# Fitting a minibinder to a DUF4440 protein

How does a helical protein grip a surface rich in glycines, small side chains and polar groups? This site on a DUF4440 domain-containing protein from *Pseudomonas oryzihabitans* spans strands, loops and the ends of helices. A binder has to cover its nonpolar patches while replacing the hydrogen bonds that its polar atoms would otherwise make with water.

The target sequence: MHPEQEIAQHIRELERQRYEAMVEGDCDTFRRLADPRLLYIHTNGLVDTLESYLEKLRSGYYVYHSIDHPIEHLEIDSLWAFVVGEMNCAMSVNGHAKTHHNRAAATWIHANGEWKLRSYQATPLK

The starting minibinder, 78 residues long: NLEDFSEEDIRELAEIMEIIALIQFLQRILEEYGDRLSSGERRLIRKLIRKLSKFSYIRQIRLIARTGGRFAQFFDFQ

Modelled complex:
């Protein structure tokens, strides 16, 4: 199998696992998949760090009810992977209902034999 | 116009707001008293928050749709 194809399949699986952790509220899995320097940029411009994001996920300030996350573009490098697709979700923020339809961009980095989520940004599609 | 809202819609809004307040209260319990709770108690409270959030989400969306979007302003508290 071509090395890039192996990495691409791995990144697709990591993306699936990361979103599943968000829907399940599985902070341990999300932390394991993320780089400690993660910046998570929301559609309103708010930036969560890994720790502030996990605090909100753990406390139920963020509760994801469903996420549809098709991948549209995947660029692979030996040290970086760049994922572009959609992130369409039903969620609650501090108990308030939110429904999002977003373009999502995620960067994964390869370090110490592992791939970790380094950044995420969402832009509203309407 | 509040005169266009049925008593049913206003009662549903009030019930939803009570559920949201309960969710926020439980979040505060975890934040302020979490270190005094057992791991099992914290897990139970988090599970309850998640269930209430999903239940309330469905009711919020239905009420907003049923009222043509007019109640959306009451659910957007940041």
């Amino acid at each position: 199998m071509h090395p890039e194809q192996e990495i691409a399949q791995h990144i697709r699986e990591l993306e699936r696992q990361r979103y599943e952790a968000m829907v399940e509220g599985d902070c341990d899995t999300f932390r394991r998949l993320a780089d400690p320097r993660l910046l998570y940029i929301h559609t309103n411009g708010l930036v969560d760090t890994l720790e502030s994001y996990l605090e909100k996920l753990r406390s139920g300030y963020y509760v994801y009810h469903s996420i549809d996350h098709p991948i549209e573009h995947l660029e692979i490098d030996s040290l970086w992977a760049f994922v572009v697709g959609e992130m369409n979700c039903a969620m609650s923020v501090n108990g308030h209902a939110k429904t999002h339809h977003n373009r999502a961009a995620a960067t994964w980095i390869h370090a110490n034999g592992e791939w970790k989520l380094r950044s995420y940004q969402a832009t509203p599609l309407k | 116009n509040l005169e266009d809202f049925s008593e049913e819609d206003i009662r549903e809004l009030a019930e939803i707001m009570e559920i949201i307040a309960l969710i926020q209260f439980l979040q505060r319990i975890l934040e302020e008293y979490g270190d005094r709770l057992s791991s099992g108690e914290r897990r139970l409270i988090r599970k309850l928050i998640r269930k209430l959030s999903k239940f309330s989400y469905i009711r919020q969306i239905r009420l907003i749709a049923r009222t043509g979007g007019r109640f959306a302003q009451f659910f957007d508290f940041q």

Every structure and binding outcome here is computed, and none is measured. Each variant is compared with the parent sequence, the best design up to that point. Mutations are always in the binder, and target residues are identified as such.

## E32N

Is E32N predicted to bind more strongly than the parent sequence? No, the two are about equivalent. Neither glutamate nor asparagine at this spot in the first helix keeps in touch with the target, so the lost charge probably matters little. The parent sequence stays.

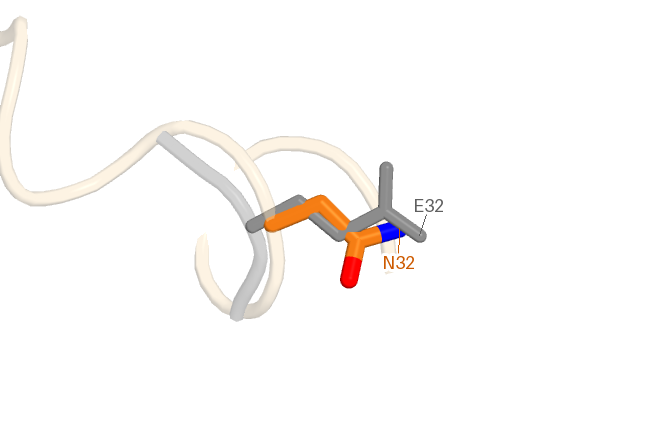
E32N, with no target residue near enough to draw; close-ups show the old side chain in gray, the new in orange and target residues in blue. Dashes in these pictures mark polar contacts in a single prediction; a bond that most other predictions lack is treated as absent in the text.

## Q27A

Does Q27A reduce predicted binding? No, binding holds. Q27, in the first helix, hydrogen-bonds to the backbone of target G60, whereas alanine only grazes target S59. Meanwhile Q24 gains a hydrogen bond to target H96, and L30 settles against target S59. The lost bond seems dispensable or compensated, and the parent sequence is unchanged.

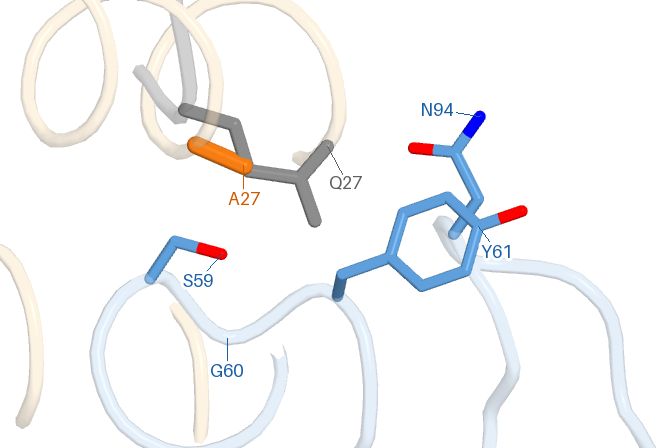
Q27A beside target S59, G60, Y61 and N94.

## K54F+F74A

What does K54F+F74A do to predicted binding? It improves it. Position 54, in the second helix, rests against target H65 before and after, and an aromatic ring may suit that histidine better than a flexible, charged lysine. Position 74, in the third helix, has no lasting target contact either way, while Q60 gains one with target H96. Neither mutation can take sole credit, and both enter the parent sequence.

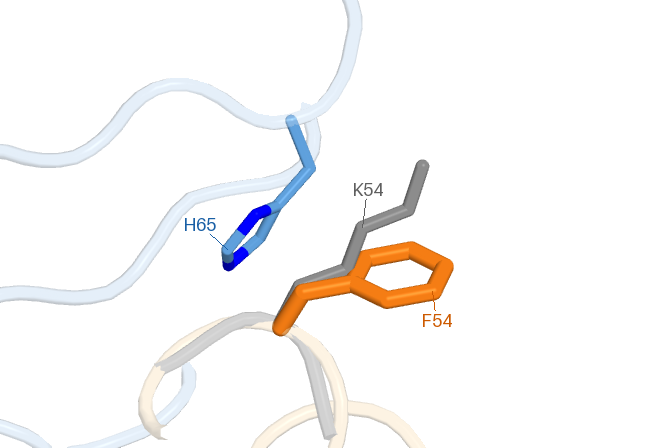
K54F next to target H65.

## Q24R+R50M

Is Q24R+R50M a stronger binder in the model? No, it is weaker. In the first helix, R24 keeps glutamine's hydrogen bond to the backbone of target N94 and adds one to target H96, but no longer nestles against N94. In the second, M50 keeps arginine's contact with target V63 and adds target E24. R46 also sits close to the like-charged target R58. Either mutation could be responsible, and neither is kept.

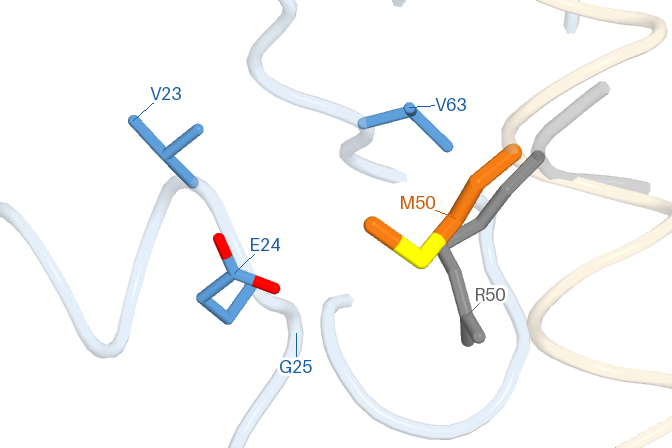
R50M among target V23, E24, G25 and V63.

## F77E

Does F77E weaken the modelled interaction? No, it is about the same. Phenylalanine and glutamate alike only brush target H96 from the binder's tail, so in this pose there appears to be little to lose. F77 stays.

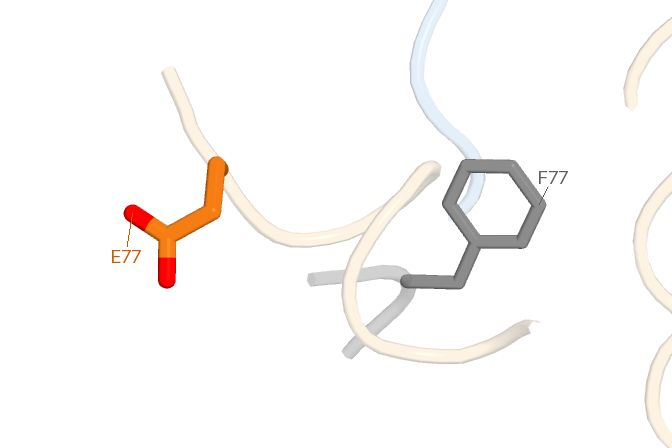
F77E, with the old binder laid onto the new pose and no target residue close enough to draw.

## E31Q

How does predicted binding respond to E31Q? It is essentially unchanged. E31, in the first helix, has no persistent partner on the target, and the neutral glutamine merely skims target S59. This position seems peripheral, and the mutation is not adopted.

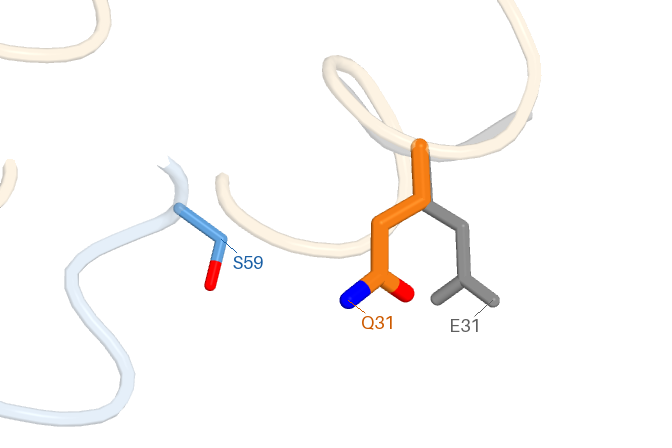
E31Q near target S59.

## Y57W

Is Y57W expected to bind more tightly than the parent sequence? No, they are roughly level. From the second helix, Y57 lies across target H65, A90, M91 and A97 and hydrogen-bonds to target T99. Tryptophan still covers H65, A90 and A97, but bonds instead to the backbone of target M91 and K98. Either aromatic ring with a polar group seems to serve, and tyrosine remains.

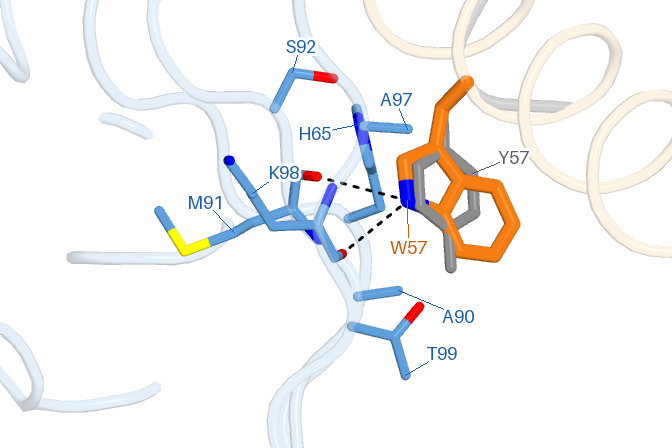
Y57W with target H65, A90, M91, S92, A97, K98 and T99.

## I49Y+S53L

Does I49Y+S53L reduce predicted binding? Yes, it does. Both positions are in the second helix. Y49 keeps isoleucine's contact with target G60 and adds a hydrogen bond to its backbone. L53 still meets target V63 and reaches G95, but the bond from serine's backbone to target S92 disappears.

Q27 also loses its bond to target G60, R46 leaves target R58, and E31 comes near the like-charged target E55. The added bulk may shift the helices, though which mutation is to blame is unclear. Both are dropped.

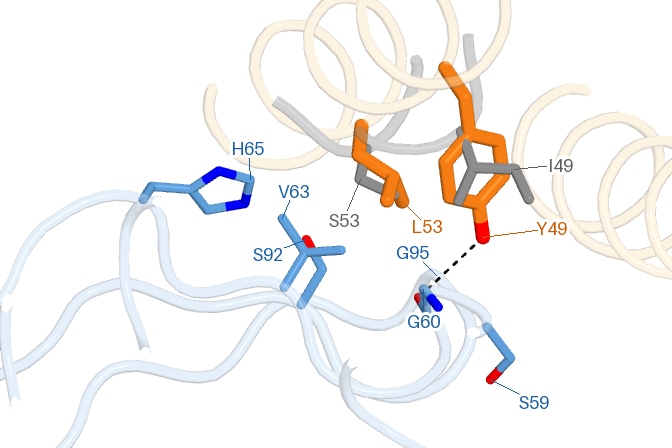
S53L and I49Y with target S59, G60, V63, H65, S92 and G95.

## L30F

What is the computed effect of L30F? Binding is about the same. Leucine in the first helix just reaches target S59, while phenylalanine leans on both R58 and S59, and R46 gains a hydrogen bond to the backbone of target L57. Covering this polar edge apparently earns little, so L30 stays.

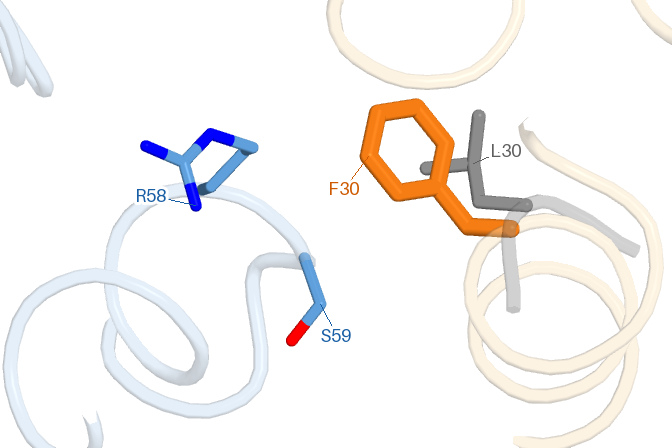
L30F beside target R58 and S59.

## F75L

Is F75L predicted to be a stronger binder than the parent sequence? Yes, it is stronger. In the current parent, F75 in the third helix has no stable contact with the target. With leucine, the backbone at this position hydrogen-bonds to target H96, as it did in the starting design. D76 now rests on H96 too, and F77 on target A97 and K98.

Because the bond comes from the backbone, the benefit is probably indirect: the smaller side chain may let the tail lie along the target strand. F75L joins the parent sequence.

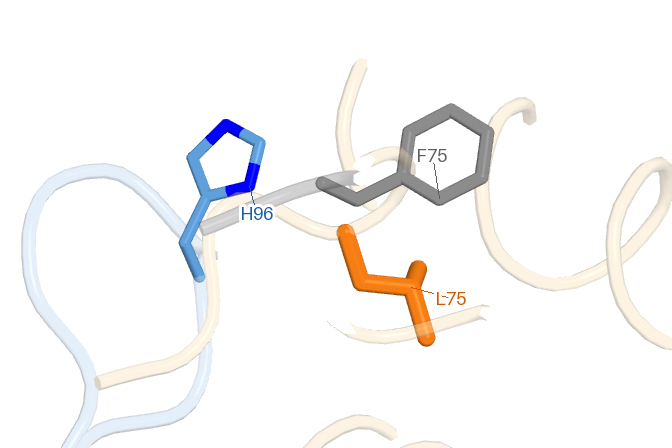
F75L next to target H96.

## I20H

Does I20H reduce modelled binding? Yes, it lowers it. I20, in the first helix, sits against target G95 and H96, while histidine makes only glancing contact with G95. I23 loses target G95, and Q24 loses its hold on target N94. New contacts from Q27 to the backbone of target S59 and from R50 to target E24 do not make up for this. A polar ring seems a poor fit against this turn, and I20 is retained.

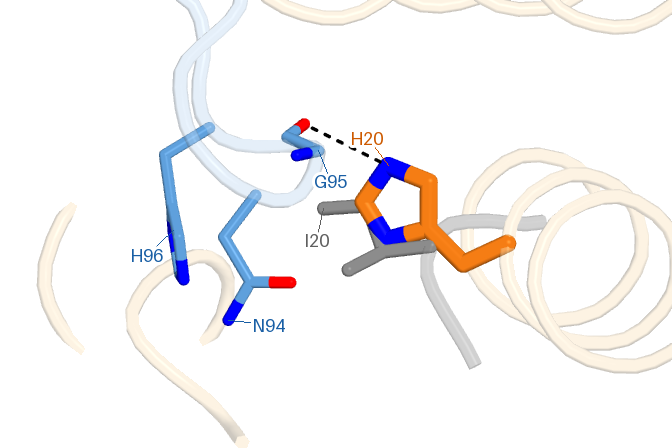
I20H at target N94, G95 and H96.

## S53K+I61T

How does S53K+I61T fare in the prediction? Binding is greatly impaired. In the parent's second helix, S53 touches target V63 and bonds through its backbone to target S92, while I61 meets target A97. The variant cannot be placed reliably on the target, so its contacts offer no explanation. Lysine may be too long for the serine's space, or threonine too polar to replace isoleucine. Neither is carried forward.

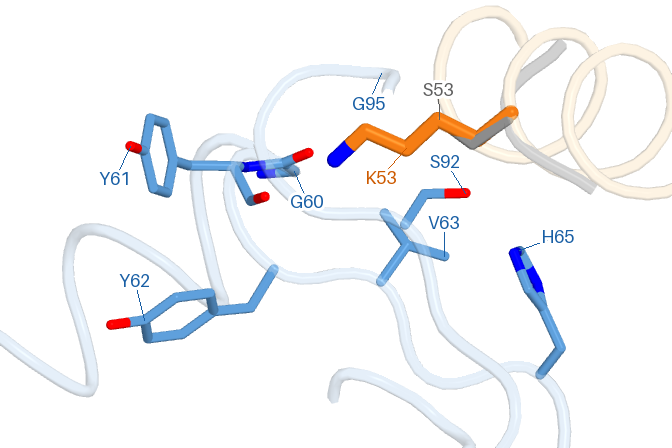
S53K, with the variant laid onto the earlier design's pose, near target residues including V63, H65, S92 and G95.

## I20Y

Is I20Y computed to bind more strongly than the parent sequence? No, it is weaker. Tyrosine keeps target G95 but gives up H96, which Q78 now contacts. As with histidine, I23 comes away from target G95 and Q24 from target N94. Two rings causing the same losses suggest that isoleucine's compact, aliphatic shape lets its neighbours reach the turn. I20 stays.

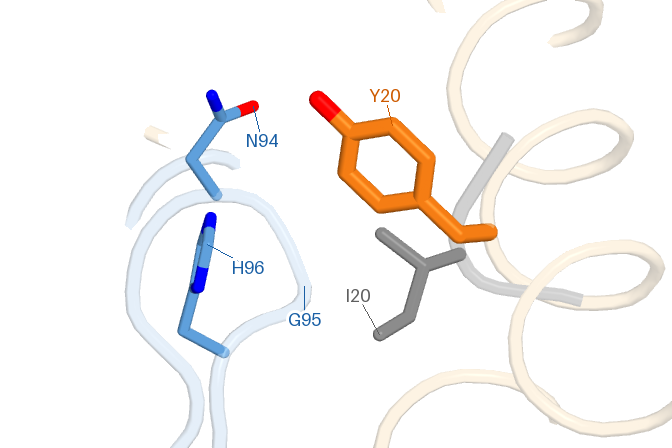
I20Y at target N94, G95 and H96.

## F77R

Does F77R cost predicted binding? Yes, it reduces it. F77 now lies along target A97, K98 and T99, whereas arginine finds no lasting partner. D76 also loses its contact with target H96 and its backbone bond to target K98.

F77E was neutral, but it came before F75L, when this ring was hardly engaged. The position may matter more once the tail is seated, although repulsion between arginine and target K98 could also contribute. F77 is kept.

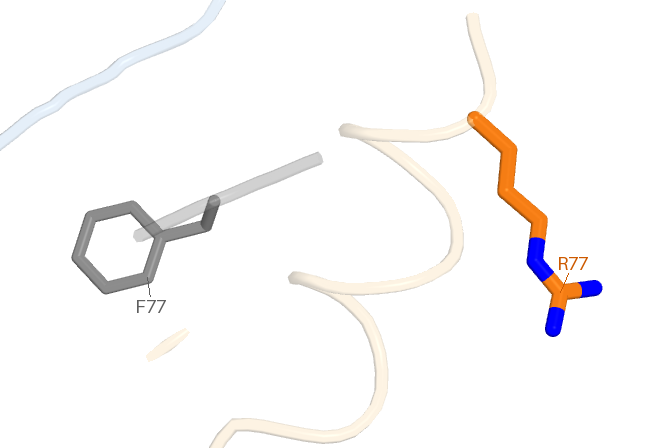
F77R, with the old binder laid onto the new pose and no target residue within drawing range.

## Q24R

What happens to predicted binding with Q24R alone? It is impaired. Arginine preserves glutamine's contact and backbone hydrogen bond with target N94, and adds a bond to target H96. Yet I20 loses target H96, I23 loses target G95, and R46 loses its bond to the backbone of target R58. The longer, charged side chain may unsettle its neighbours. Q24R could therefore account for the earlier Q24R+R50M result, though R50M remains untested alone. Q24 stays.

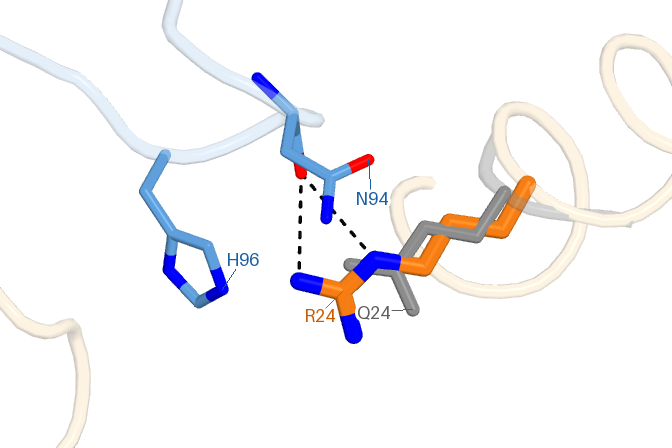
Q24R with target N94 and H96.

## I61V

Is I61V a stronger binder in the model? No, it is about equivalent. One carbon shorter than isoleucine, valine only just reaches target A97. R50 gains contact with target E24, and F77 loses target K98. A little trimming seems tolerable here, but the parent sequence keeps I61.

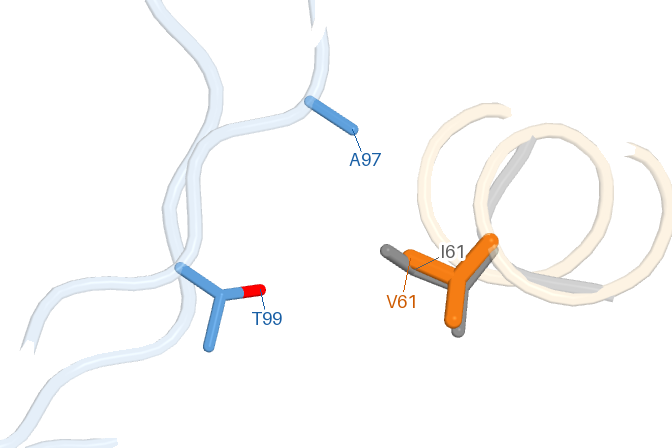
I61V near target A97 and T99.

## Q27M+Q60M

Does Q27M+Q60M reduce expected binding? Yes, sharply. M27 trades the hydrogen bond to target G60 for contact with target Y61 and N94. Q60, in the second helix, bonds to the backbone of target G95 and A97 and touches H96 and A97; methionine keeps only the touch on A97. Y57 loses target M91, and both L75 and D76 lose target H96, although Q24 gains a bond to it.

Since Q27A was tolerated, the loss of Q60's amide is the likelier cause, but methionine at 27 could do harm of its own. Both mutations are discarded.

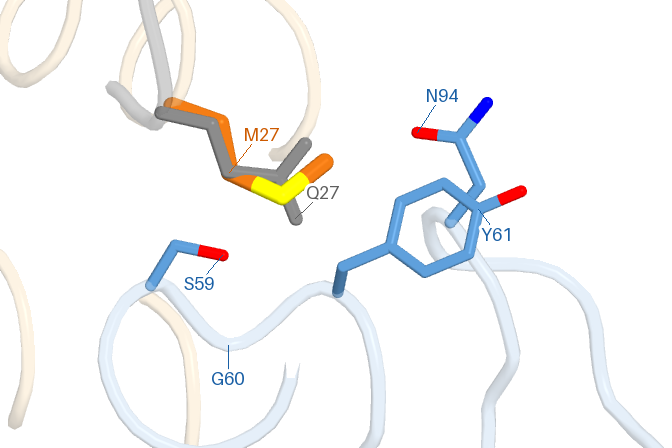
Q27M among target S59, G60, Y61 and N94.

## S53D+D76E

What is the predicted outcome of S53D+D76E? Binding is much weaker. D53 still meets target V63 and hydrogen-bonds to target H65 and S92, but serine's backbone bond is gone. In the tail, E76 keeps the salt bridge to target K98 while losing aspartate's backbone bond to it and the contact with target H96.

I23, I49 and R50 lose target G95, G60 and V63 respectively, while Q27 and L30 gain contact with target G60 and S59. Burying a carboxylate at 53 may be costly, and so may loosening the tail. The two effects cannot be separated, and neither mutation is kept.

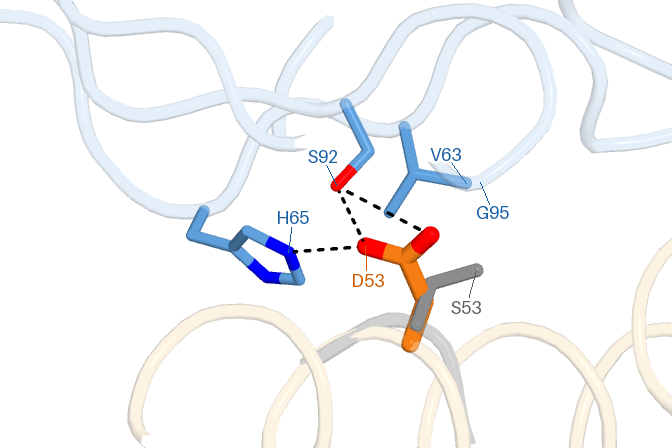
S53D with target V63, H65, S92 and G95.

## The final design

The best design overall carries K54F+F74A+F75L. It is predicted to bind far better than the starting design, with a confidently modelled interface.

Its sequence: NLEDFSEEDIRELAEIMEIIALIQFLQRILEEYGDRLSSGERRLIRKLIRKLSFFSYIRQIRLIARTGGRFAQALDFQ

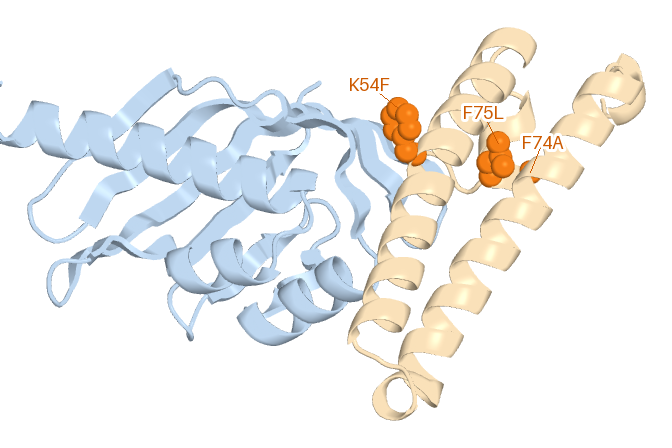
The final complex, with the target in pale blue, the binder in pale orange and side chains that differ from the start as orange spheres.

## What this target wants

The predictions favor a binder that surrounds the target's N94 to T99 stretch and satisfies its backbone. On the first helix, that means a compact aliphatic residue at 20 and glutamine at 24, with I23 alongside. The second helix supplies Q60's amide for the backbone of target G95 and A97, tyrosine or tryptophan at 57, and isoleucine or valine at 61. Phenylalanine at 54 against target H65 is favored together with alanine at 74.

At the binder's far end, leucine at 75 appears to seat the tail. D76 pairs with target K98, F77 covers target A97 to T99, and Q78 bonds backbone to backbone with target T99.

The predictions discourage rings at 20 and arginine at 24 or 77. A small serine at 53 and glutamine at 60 look safest, although they were only ever replaced alongside another mutation. Positions 30 to 32 show little sensitivity to the changes tried. Across this site, an added hydrogen bond is not expected to help if the neighbouring contacts come apart.